The target was the transcriptional regulatory protein TcrA, in a sequence that may cover only one of its domains.

Target sequence: MRLLIVEDEKRLATSLARGLTAEGFAVDVVHDGLEGLHLAGQGLHDLVILDIMLPGMNGYRICAALRAAGHETPILMLTAKDGEYDEAEGLDTGADDYLTKPFSYVVLVARVRALLRRRAGSASPVLTAGTLRMDTAARRVHRGEEEVALTAKEFAVLEQLVLRAGEVVSKADILEHVWDFAYDGDPNIVEVYISTLRRKLGATAIRTVRGAGYRLEAL

Starting binder: DDDLRRDLRRLFDLLRQFPDSFFREFARRLREAVRRGSRREIFELLQRHEQELNRRWRRREFAGEDGDIKFWRLKRLIRILLRRLARQ

This is the structural model for those sequences.
């Protein structure tokens, strides 16, 4: 899952990015409202964390512009006080949730995961494929009764395959959703993670479809 | 700026791998902007083409066995160049 943080306070943005990266997200960060609007308007992020008070363009106007352009990407707004967004000209900006500063990091992550589940049409944080169970809230994976230990990146790659179980997921789609925009390395890094997942889940767990990508097989 | 020149050369090399007239025109206009030495023109050109590339990406408008990977590389290189050009 790939997130965009639009937040002008660099210490806060860095702290959020580090924490969300540790949760297994690819995280892009910008500090300017106009750059935030530009990147969010590309339609490549699964969720946007958007501060209201930004240089260039305020968060209410960014959210409204994205919705007017037909973008339905989940938006979590960060606000300084409850009263401030009540004063936002009475506009229904189309944001999906609001979180008042100061906020606990645990609450932020829970809100992000809830919004992503709603977008996927699932009320449960548990993804299943055959005997494989992925708890995306607890970040735990089981094959039958056996827990399988995954790194954050291994979990994120597997999640892409489980979200599209029975479908072929291209290497480029995995790269786009699991690595942030600063990564310009070898796209074959995906093959390293697929090899590791096969070792941990079983040699037949993931099929390579030559020229097209990877498919999670029933376990 | 040696990093900028290196990354622009990488971009021109990558654009030659796309036979579509859109990419040939992109390369032509970019070469002219580089010849004029205009960082602003280069930035604006890259930004407009990034928007179109991301639109094509979402609609899966790329061809060839490795078309998606070539497209992914192009998008990332343009993003790197945009960030370099934005830093004065």
């Amino acid at each position: 899952m790939r997130l965009l943080i639009v937040e002008d306070e660099k210490r806060l943005a860095t702290s959020l990015a580090r924490g969300l990266t540790a949760e297994g997200f690819a995280v892009d960060v910008v500090h300017d409202g106009l750059e935030g609007l530009h990147l969010a308007g590309q339609g490549l992020h699964d969720l946007v964390i958007l501060d209201i008070m930004l240089p260039g363009m305020n968060g209410y106007r960014i959210c409204a512009a994205l919705r007017a352009a037909g973008h339905e990407t989940p938006i979590l707004m960060l606000t300084a006080k409850d009263g401030e967004y009540d004063e936002a000209e009475g506009l229904d900006t189309g944001a999906d949730d609001y979180l008042t500063k100061p906020f606990s990091y645990v609450v932020l992550v829970a809100r992000v995961r809830a919004l992503l589940r709603r977008r996927a049409g699932s009320a449960s944080p548990v993804l299943t494929a055959g005997t494989l169970r992925m708890d995306t809230a607890a970040r735990r994976v089981h094959r039958g009764e056996e827990e399988v230990a995954l790194t954050a990146k291994e979990f994120a790659v597997l999640e892409q395959l489980v979200l599209r179980a029975g479908e072929v997921v291209s290497k480029a789609d995995i790269l786009e959703h699991v690595w942030d925009f600063a990564y310009d390395g070898d796209p074959n890094i995906v093959e390293v993670y697929i090899s590791t997942l096969r070792r941990k889940l079983g040699a037949t767990a993931i099929r390579t479809v030559r020229g097209a990508g990877y498919r999670l097989e029933a376990l | 700026d040696d990093d900028l020149r290196r990354d622009l050369r990488r971009l021109f090399d990558l654009l030659r791998q796309f036979p579509d007239s859109f990419f040939r025109e992109f390369a032509r206009r970019l070469r002219e902007a580089v010849r004029r030495g205009s960082r602003r023109e280069i930035f604006e050109l890259l930004q407009r083409h990034e928007q179109e590339l991301n639109r094509r990406w979402r609609r899966r408008e790329f061809a060839g066995e490795d078309g998606d990977i070539k497209f992914w590389r192009l998008k990332r290189l343009i993003r790197i160049l945009l960030r370099r050009l934005a830093r004065q």

Everything said here about structure and binding was computed; none of it was measured in a laboratory.

The first round took the starting design as its template, the name used here for the best design so far, and made two replacements in the binder, F62->Y and I80->R. Together they were likely beneficial for binding the target. I80, on the binder's fourth helix, had rested against the target's D184, an acidic residue that offers little to a greasy side chain. R80 formed a salt bridge with it instead, and opposite charge is the probable reason for the gain. Y62, in the loop before that helix, made only slight contact with the target's D173, where F62 had made none that lasted. The binder's R10 gave up its own salt bridge with D184, while W72 came to touch that residue. Both replacements were carried forward.

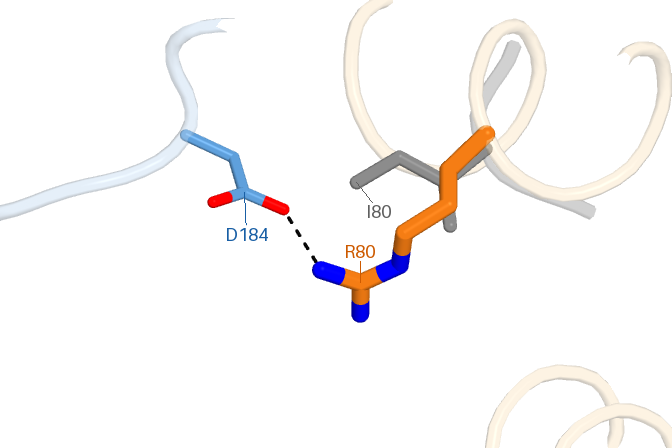
I80->R on the binder, with the old side chain in gray, the new one in orange and the target's D184 in blue. Here and below, any dashes link polar atoms that lie close in one sampled model; the description keeps to bonds found in a majority of the models.

Consider next Q47->M, E50->D and N54->L, all on the binder's third helix. This combination was predicted to hurt binding to the target, so the template stayed as it was. M47 kept the contact Q47 had made with the target's H38, and D50 kept the hydrogen bond to H38 while adding one to Q42. N54 had hydrogen-bonded to Q42 and touched L44; L54 merely lay against Q42. A leucine side chain cannot hydrogen-bond, which may account for part of the loss. W57 also lost its contacts with the target's A172 and E176.

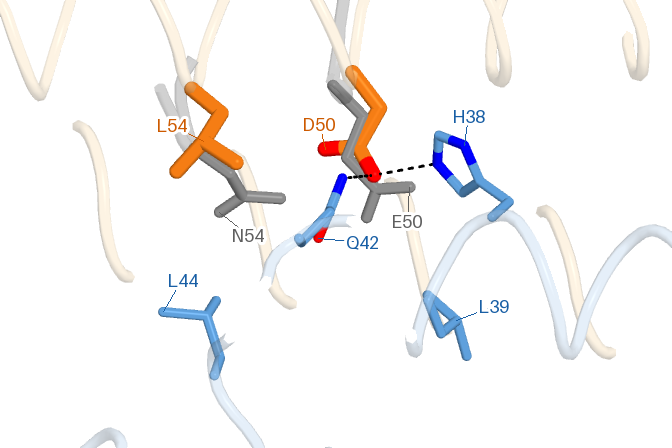
E50->D and N54->L on the binder, beside the target's H38, L39, Q42 and L44.

Following E50->I, R76->E, R80->H and R83->Y, the target was predicted to be bound much worse than by the template, which was kept. In the template, R76 had formed a salt bridge with the target's E176, hydrogen-bonded to the backbone of D180 and F181, and lain against F181. R80 had paired with D184, R83 had touched F181 and A182, and E50 had hydrogen-bonded to H38. The altered binder could not be placed reliably, so its new contacts are unknown. A plausible contributor is charge: E76 would bring a negative side chain towards the negative E176. The round cannot separate that from the other three replacements.

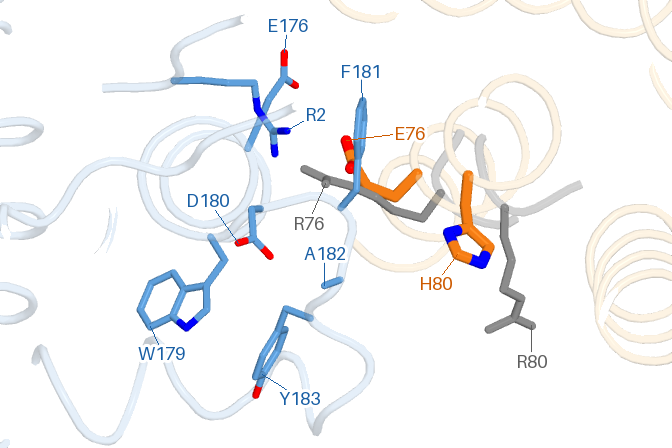
R76->E and R80->H on the binder, near the target's R2, E176, W179, D180, F181, A182 and Y183.

Scoring of N54->L, R83->H and A86->F against the target placed the modelled complex below the template, and none of the three was carried forward. At the end of the fourth helix, H83 hydrogen-bonded to the target's E35 and touched F181, while F86 reached D32 and E35, where A86 had made no lasting contact. L54, however, lost touch with the target altogether. The binder also settled differently as a whole: R6 and R10 paired with D184, but W57 left A172 and E176, and R58 lost its hydrogen bond to the backbone of Q42. The likeliest inference is that the new contacts at 83 and 86 did not make up for those lost along the third helix.

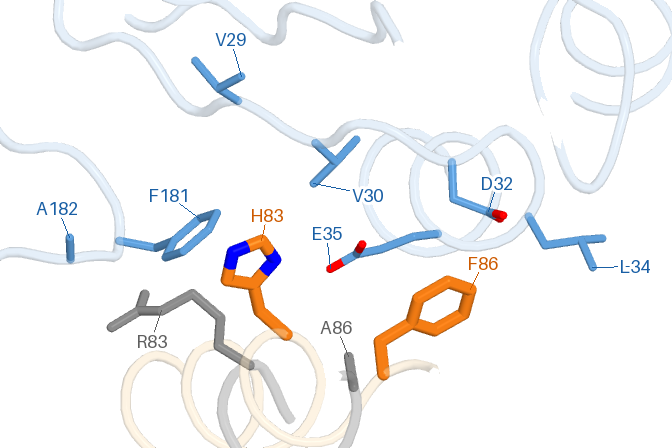
R83->H and A86->F on the binder, around the target's V29, V30, D32, L34, E35, F181 and A182.

N54->L, R60->K and Y62->K together were likely to be strongly detrimental to binding the target, and the template stood. R60, in the loop, had formed a salt bridge with the target's D173, though it also lay near the like-charged R164. N54 had held Q42 by a hydrogen bond, which leucine cannot replace. K60 kept the positive charge, so loss of charge does not explain the result there. With no dependable placement for the changed binder, the fall cannot be assigned to any one replacement.

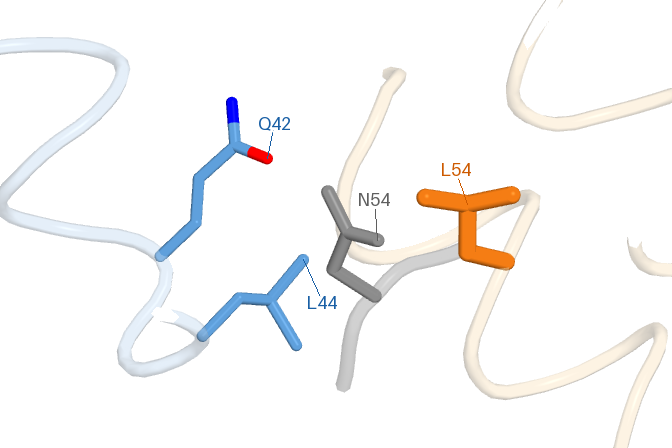
N54->L on the binder, laid onto the earlier design's pose beside the target's Q42 and L44.

The next pair was E61->R, in the loop, and R79->Q, on the fourth helix. It was predicted to hurt binding to the target, and neither replacement was kept. R79 had formed a salt bridge with the target's E35 and lain against L39 and F181. Q79 made only faint contact with R2, L44 and F181, and, being uncharged, could not restore the salt bridge; that is the probable cost. Neither E61 nor R61 held a lasting contact. Nearby, E65 gained a salt bridge with the target's K171 and a backbone-to-backbone hydrogen bond with G211, but also came close to the like-charged E191.

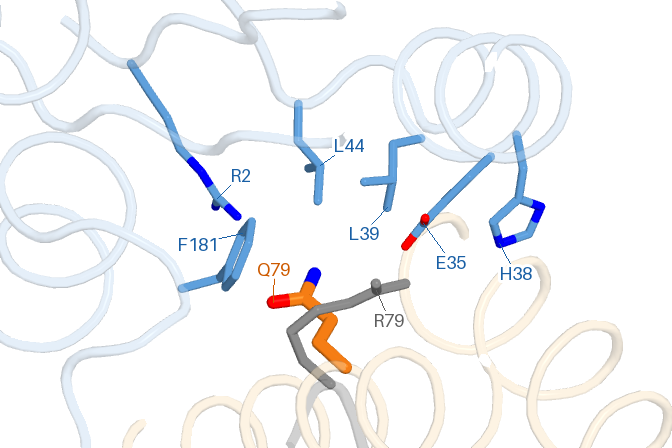
R79->Q on the binder, facing the target's R2, E35, H38, L39, L44 and F181.

Following Q47->M, E61->R and Y62->F, the target was predicted to be bound better than by the template, and all three replacements were carried forward. M47 stayed against H38, where a flexible, nonpolar side chain seems to be accepted. F62 moved from slight contact with D173 to a firmer one with A212, a small nonpolar residue that suits an aromatic ring. R61 still touched nothing for long, yet E65 again gained its salt bridge with K171 and its backbone bond with G211. R60 was no longer crowded by R164. The round does not show which replacement mattered most.

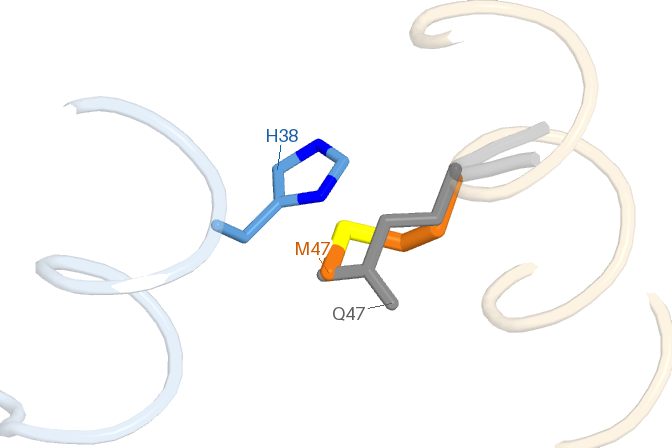
Q47->M on the binder, against the target's H38.

Scoring of R58->D, R79->F and R80->H against the target placed the computed complex far below the template, which remained in place. Three arginines were lost at once. R58 had hydrogen-bonded to the backbone of Q42 and touched G43, R79 had paired with E35, and R80 had paired with D184. Phenylalanine and aspartate cannot supply the positive charge that had met these acidic residues, and histidine supplies it less dependably. That is a reasonable explanation, but no trustworthy placement was obtained to test it.

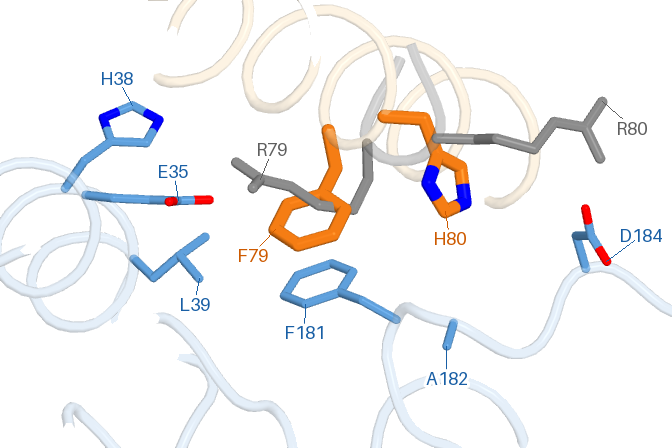
R79->F and R80->H on the binder, near the target's E35, H38, L39, F181, A182 and D184.

R73->H and R76->E, both on the fourth helix, were likely to be strongly detrimental to binding the target, and the template was retained. R73 had rested against the target's P187. R76 had paired with E176, hydrogen-bonded to the backbone of W179, D180 and Y183, and touched F181. Glutamate again reversed the charge facing E176, the most probable source of trouble. The binder could not be positioned with confidence, and the part played by H73 remains open.

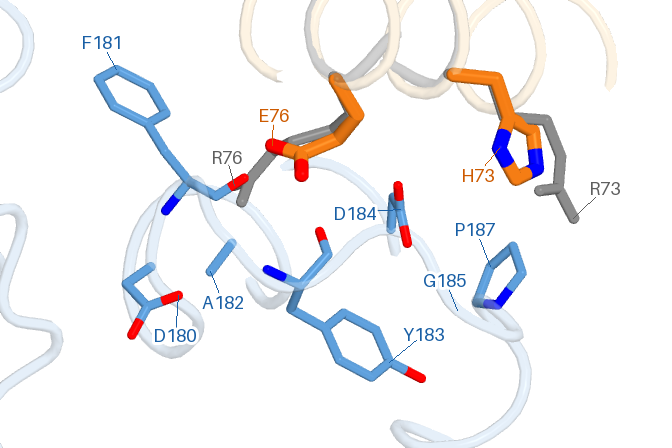
R73->H and R76->E on the binder, laid onto the earlier design's pose beside the target's D180, F181, A182, Y183, D184, G185 and P187.

R60->Q and R79->K came next, and the pair was predicted to hurt binding to the target badly; the template did not change. Q60 lacks the charge with which R60 had paired with D173, a likely loss. K79 is harder to judge, since it kept the positive charge that had met E35. No reliable arrangement emerged to show whether it still reached E35, L39 or F181, so its share of the result is unresolved.

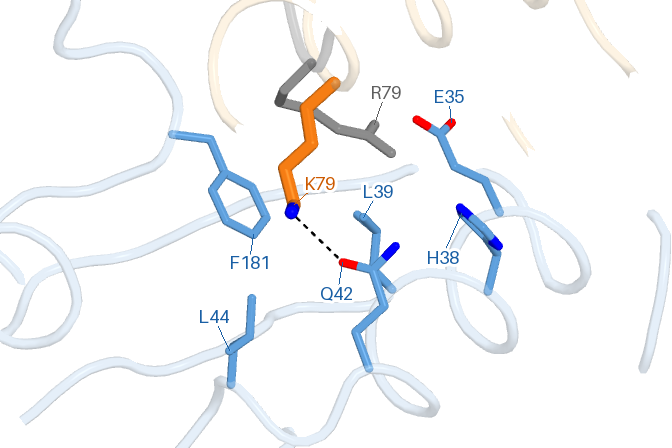
R79->K on the binder, around the target's E35, H38, L39, Q42, L44 and F181.

Following E50->D, F62->H, R73->Q and R79->Q, the target was predicted to be bound much worse than by the template, and all four replacements were dropped. D50 kept its hydrogen bond to H38. H62 gave up A212 for slight contact with S170 and D173, Q73 made only weak contact with P187, and Q79 lost the target entirely, taking with it the salt bridge to E35 and the contacts with L39 and F181. The uncharged Q79 is a likely contributor, but the other changes cannot be excluded.

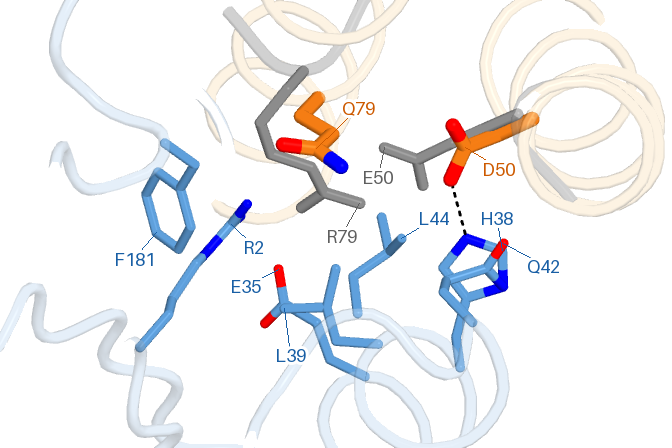
E50->D and R79->Q on the binder, near the target's R2, E35, H38, L39, Q42, L44 and F181.

Scoring of Q51->T, F62->Y, E65->S and R83->H against the target placed the modelled complex above the template, and all four replacements were carried forward. T51 hydrogen-bonded to Q42, which Q51 had only touched. S65 gave up the salt bridge with K171 but also the nearness to like-charged E191, and kept its backbone bond with G211. H83 hydrogen-bonded to E35 and lay against V30 and F181, where R83 had held nothing steadily. Y62 lost the contact with A212. The new polar contacts at 51 and 83 probably outweighed that, though their shares are unknown.

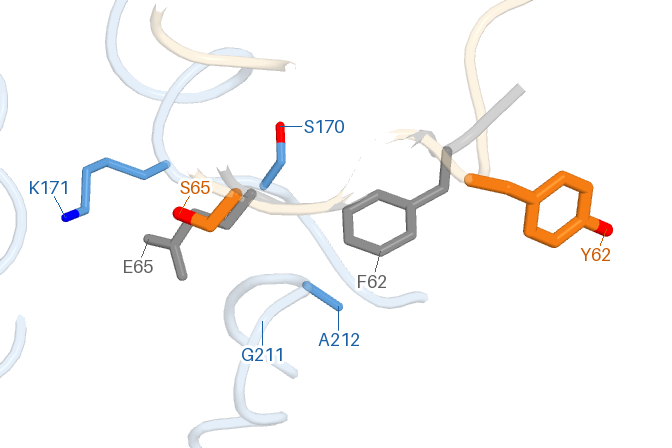
F62->Y and E65->S on the binder, beside the target's S170, K171, G211 and A212.

R73->M and R79->Q, again on the fourth helix, were likely detrimental to binding the target, so the template was left alone. M73 still touched P187. Q79 still touched L39 and F181 and gained a hydrogen bond to R2, but lost the salt bridge with E35. As Q79 kept its neighbors, the missing charge is the likeliest cost. W57 also lost its contact with E176.

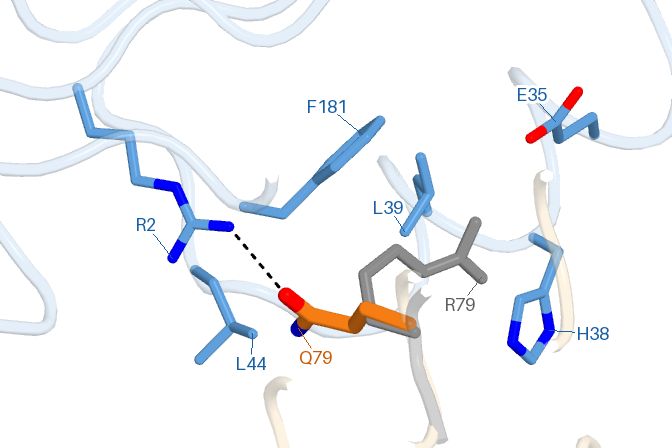
R79->Q on the binder, facing the target's R2, E35, H38, L39, L44 and F181.

Now take K75->R and A86->F, two more positions on the fourth helix. The pair was predicted to help binding to the target, and both replacements were carried forward. R75 kept the salt bridge K75 had made with E176. F86 lay against L34 as well as E35, while A86 had reached only E35; the larger nonpolar surface probably helped. Elsewhere, R80 gained a hydrogen bond to the backbone of F181, and R58 touched L44.

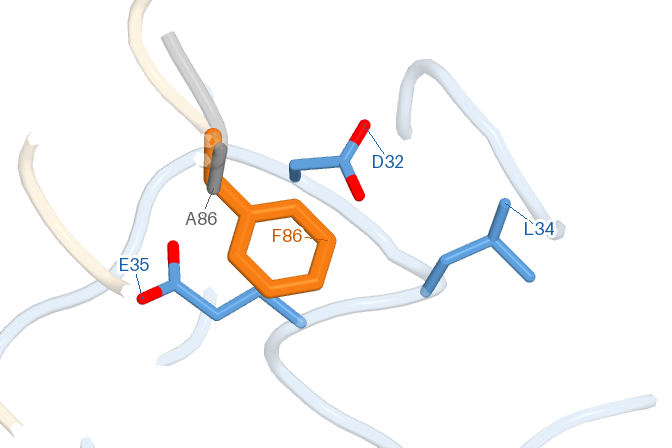
A86->F on the binder, beside the target's D32, L34 and E35.

Following V34->I and E50->D, the target was predicted to be bound worse than by the template, which was kept. Residue 34, on the second helix, touched nothing on the target before or after. D50 kept its hydrogen bond to H38 and even lay against it, so the local contacts do not explain the result. The visible loss was at R80, which gave up its contacts with F181 and A182, including the hydrogen bond to the backbone of F181. Why it did so is unclear.

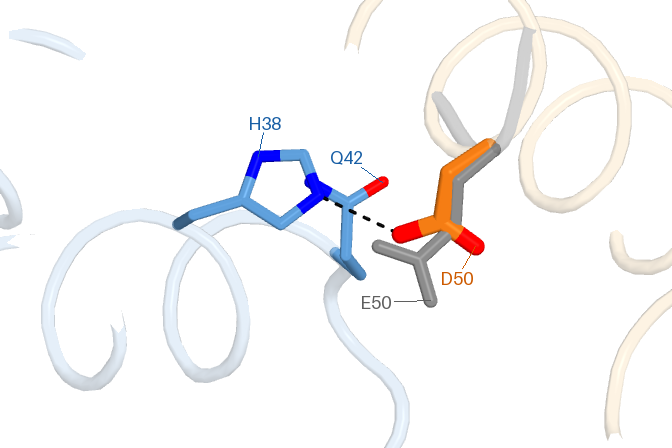
E50->D on the binder, near the target's H38 and Q42.

Scoring of N54->F and R58->N against the target placed the computed complex far below the template, and neither replacement was kept. F54 still touched Q42 and L44 but lost the hydrogen bond to Q42, which its nonpolar ring could not replace. N58 made no lasting contact, where R58 had hydrogen-bonded to the backbone of Q42 and touched L44. T51 lost its hydrogen bond to Q42 as well. R61 took over the salt bridge with D173 from R60, but came close to the like-charged R164. The loss of polar contacts around Q42 is the likeliest reason.

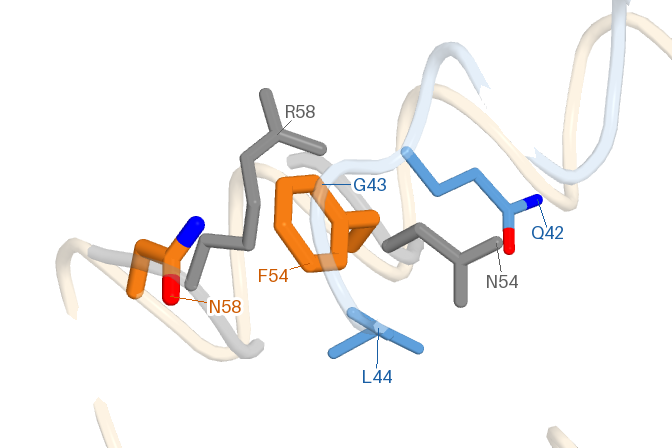
N54->F and R58->N on the binder, around the target's Q42, G43 and L44.

The best design overall was therefore the one that had gained K75->R and A86->F. It was predicted to bind far better than the starting design, from which it differed at nine positions: Q47->M, Q51->T, E61->R, F62->Y, E65->S, K75->R, I80->R, R83->H and A86->F.

Final binder: DDDLRRDLRRLFDLLRQFPDSFFREFARRLREAVRRGSRREIFELLMRHETELNRRWRRRRYAGSDGDIKFWRLRRLIRRLLHRLFRQ

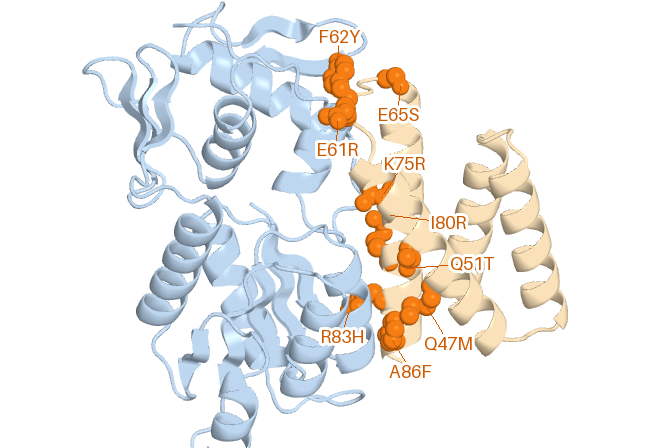
The whole final complex, with the target in pale blue, the binder in pale orange and the side chains that differ from the start as orange spheres.

What this target wants from a binder, as far as the predictions show, is above all a fourth helix rich in positive charge. They favor arginine at 76, facing E176; at 79, facing E35; and at 80, facing D184. Glutamate at 76 and histidine at 80 appeared only in designs that fared far worse. At 79, glutamine, lysine and phenylalanine all came with losses, so charge alone may not be enough there, though each was tried alongside other changes. Arginine at 75 kept the salt bridge with E176 that lysine had made. At 73, arginine is the safer choice beside P187, since histidine, glutamine and methionine all came in losing combinations.

Near the end of that helix, the predictions favor histidine at 83, able to hydrogen-bond to E35, and phenylalanine at 86, against L34 and E35. Both also appeared in a losing design that carried leucine at 54, so their benefit may depend on the rest of the interface.

On the third helix, the region around Q42 calls for polar side chains: asparagine at 54, arginine at 58 and threonine at 51. Leucine or phenylalanine at 54 is best avoided, as is aspartate or asparagine at 58. Glutamate at 50 is preferred to aspartate, for reasons the contacts do not reveal, while methionine at 47 is acceptable against H38.

In the loop, arginine at 60 suits D173, and both lysine and glutamine there came with large losses. Position 62 accepted either tyrosine or phenylalanine, whereas lysine and histidine appeared only in losing designs. Serine at 65 was compatible with a better design and avoids a negative charge near E191. Because most of these replacements were tried in company, each preference is best read as a lead to be tested singly.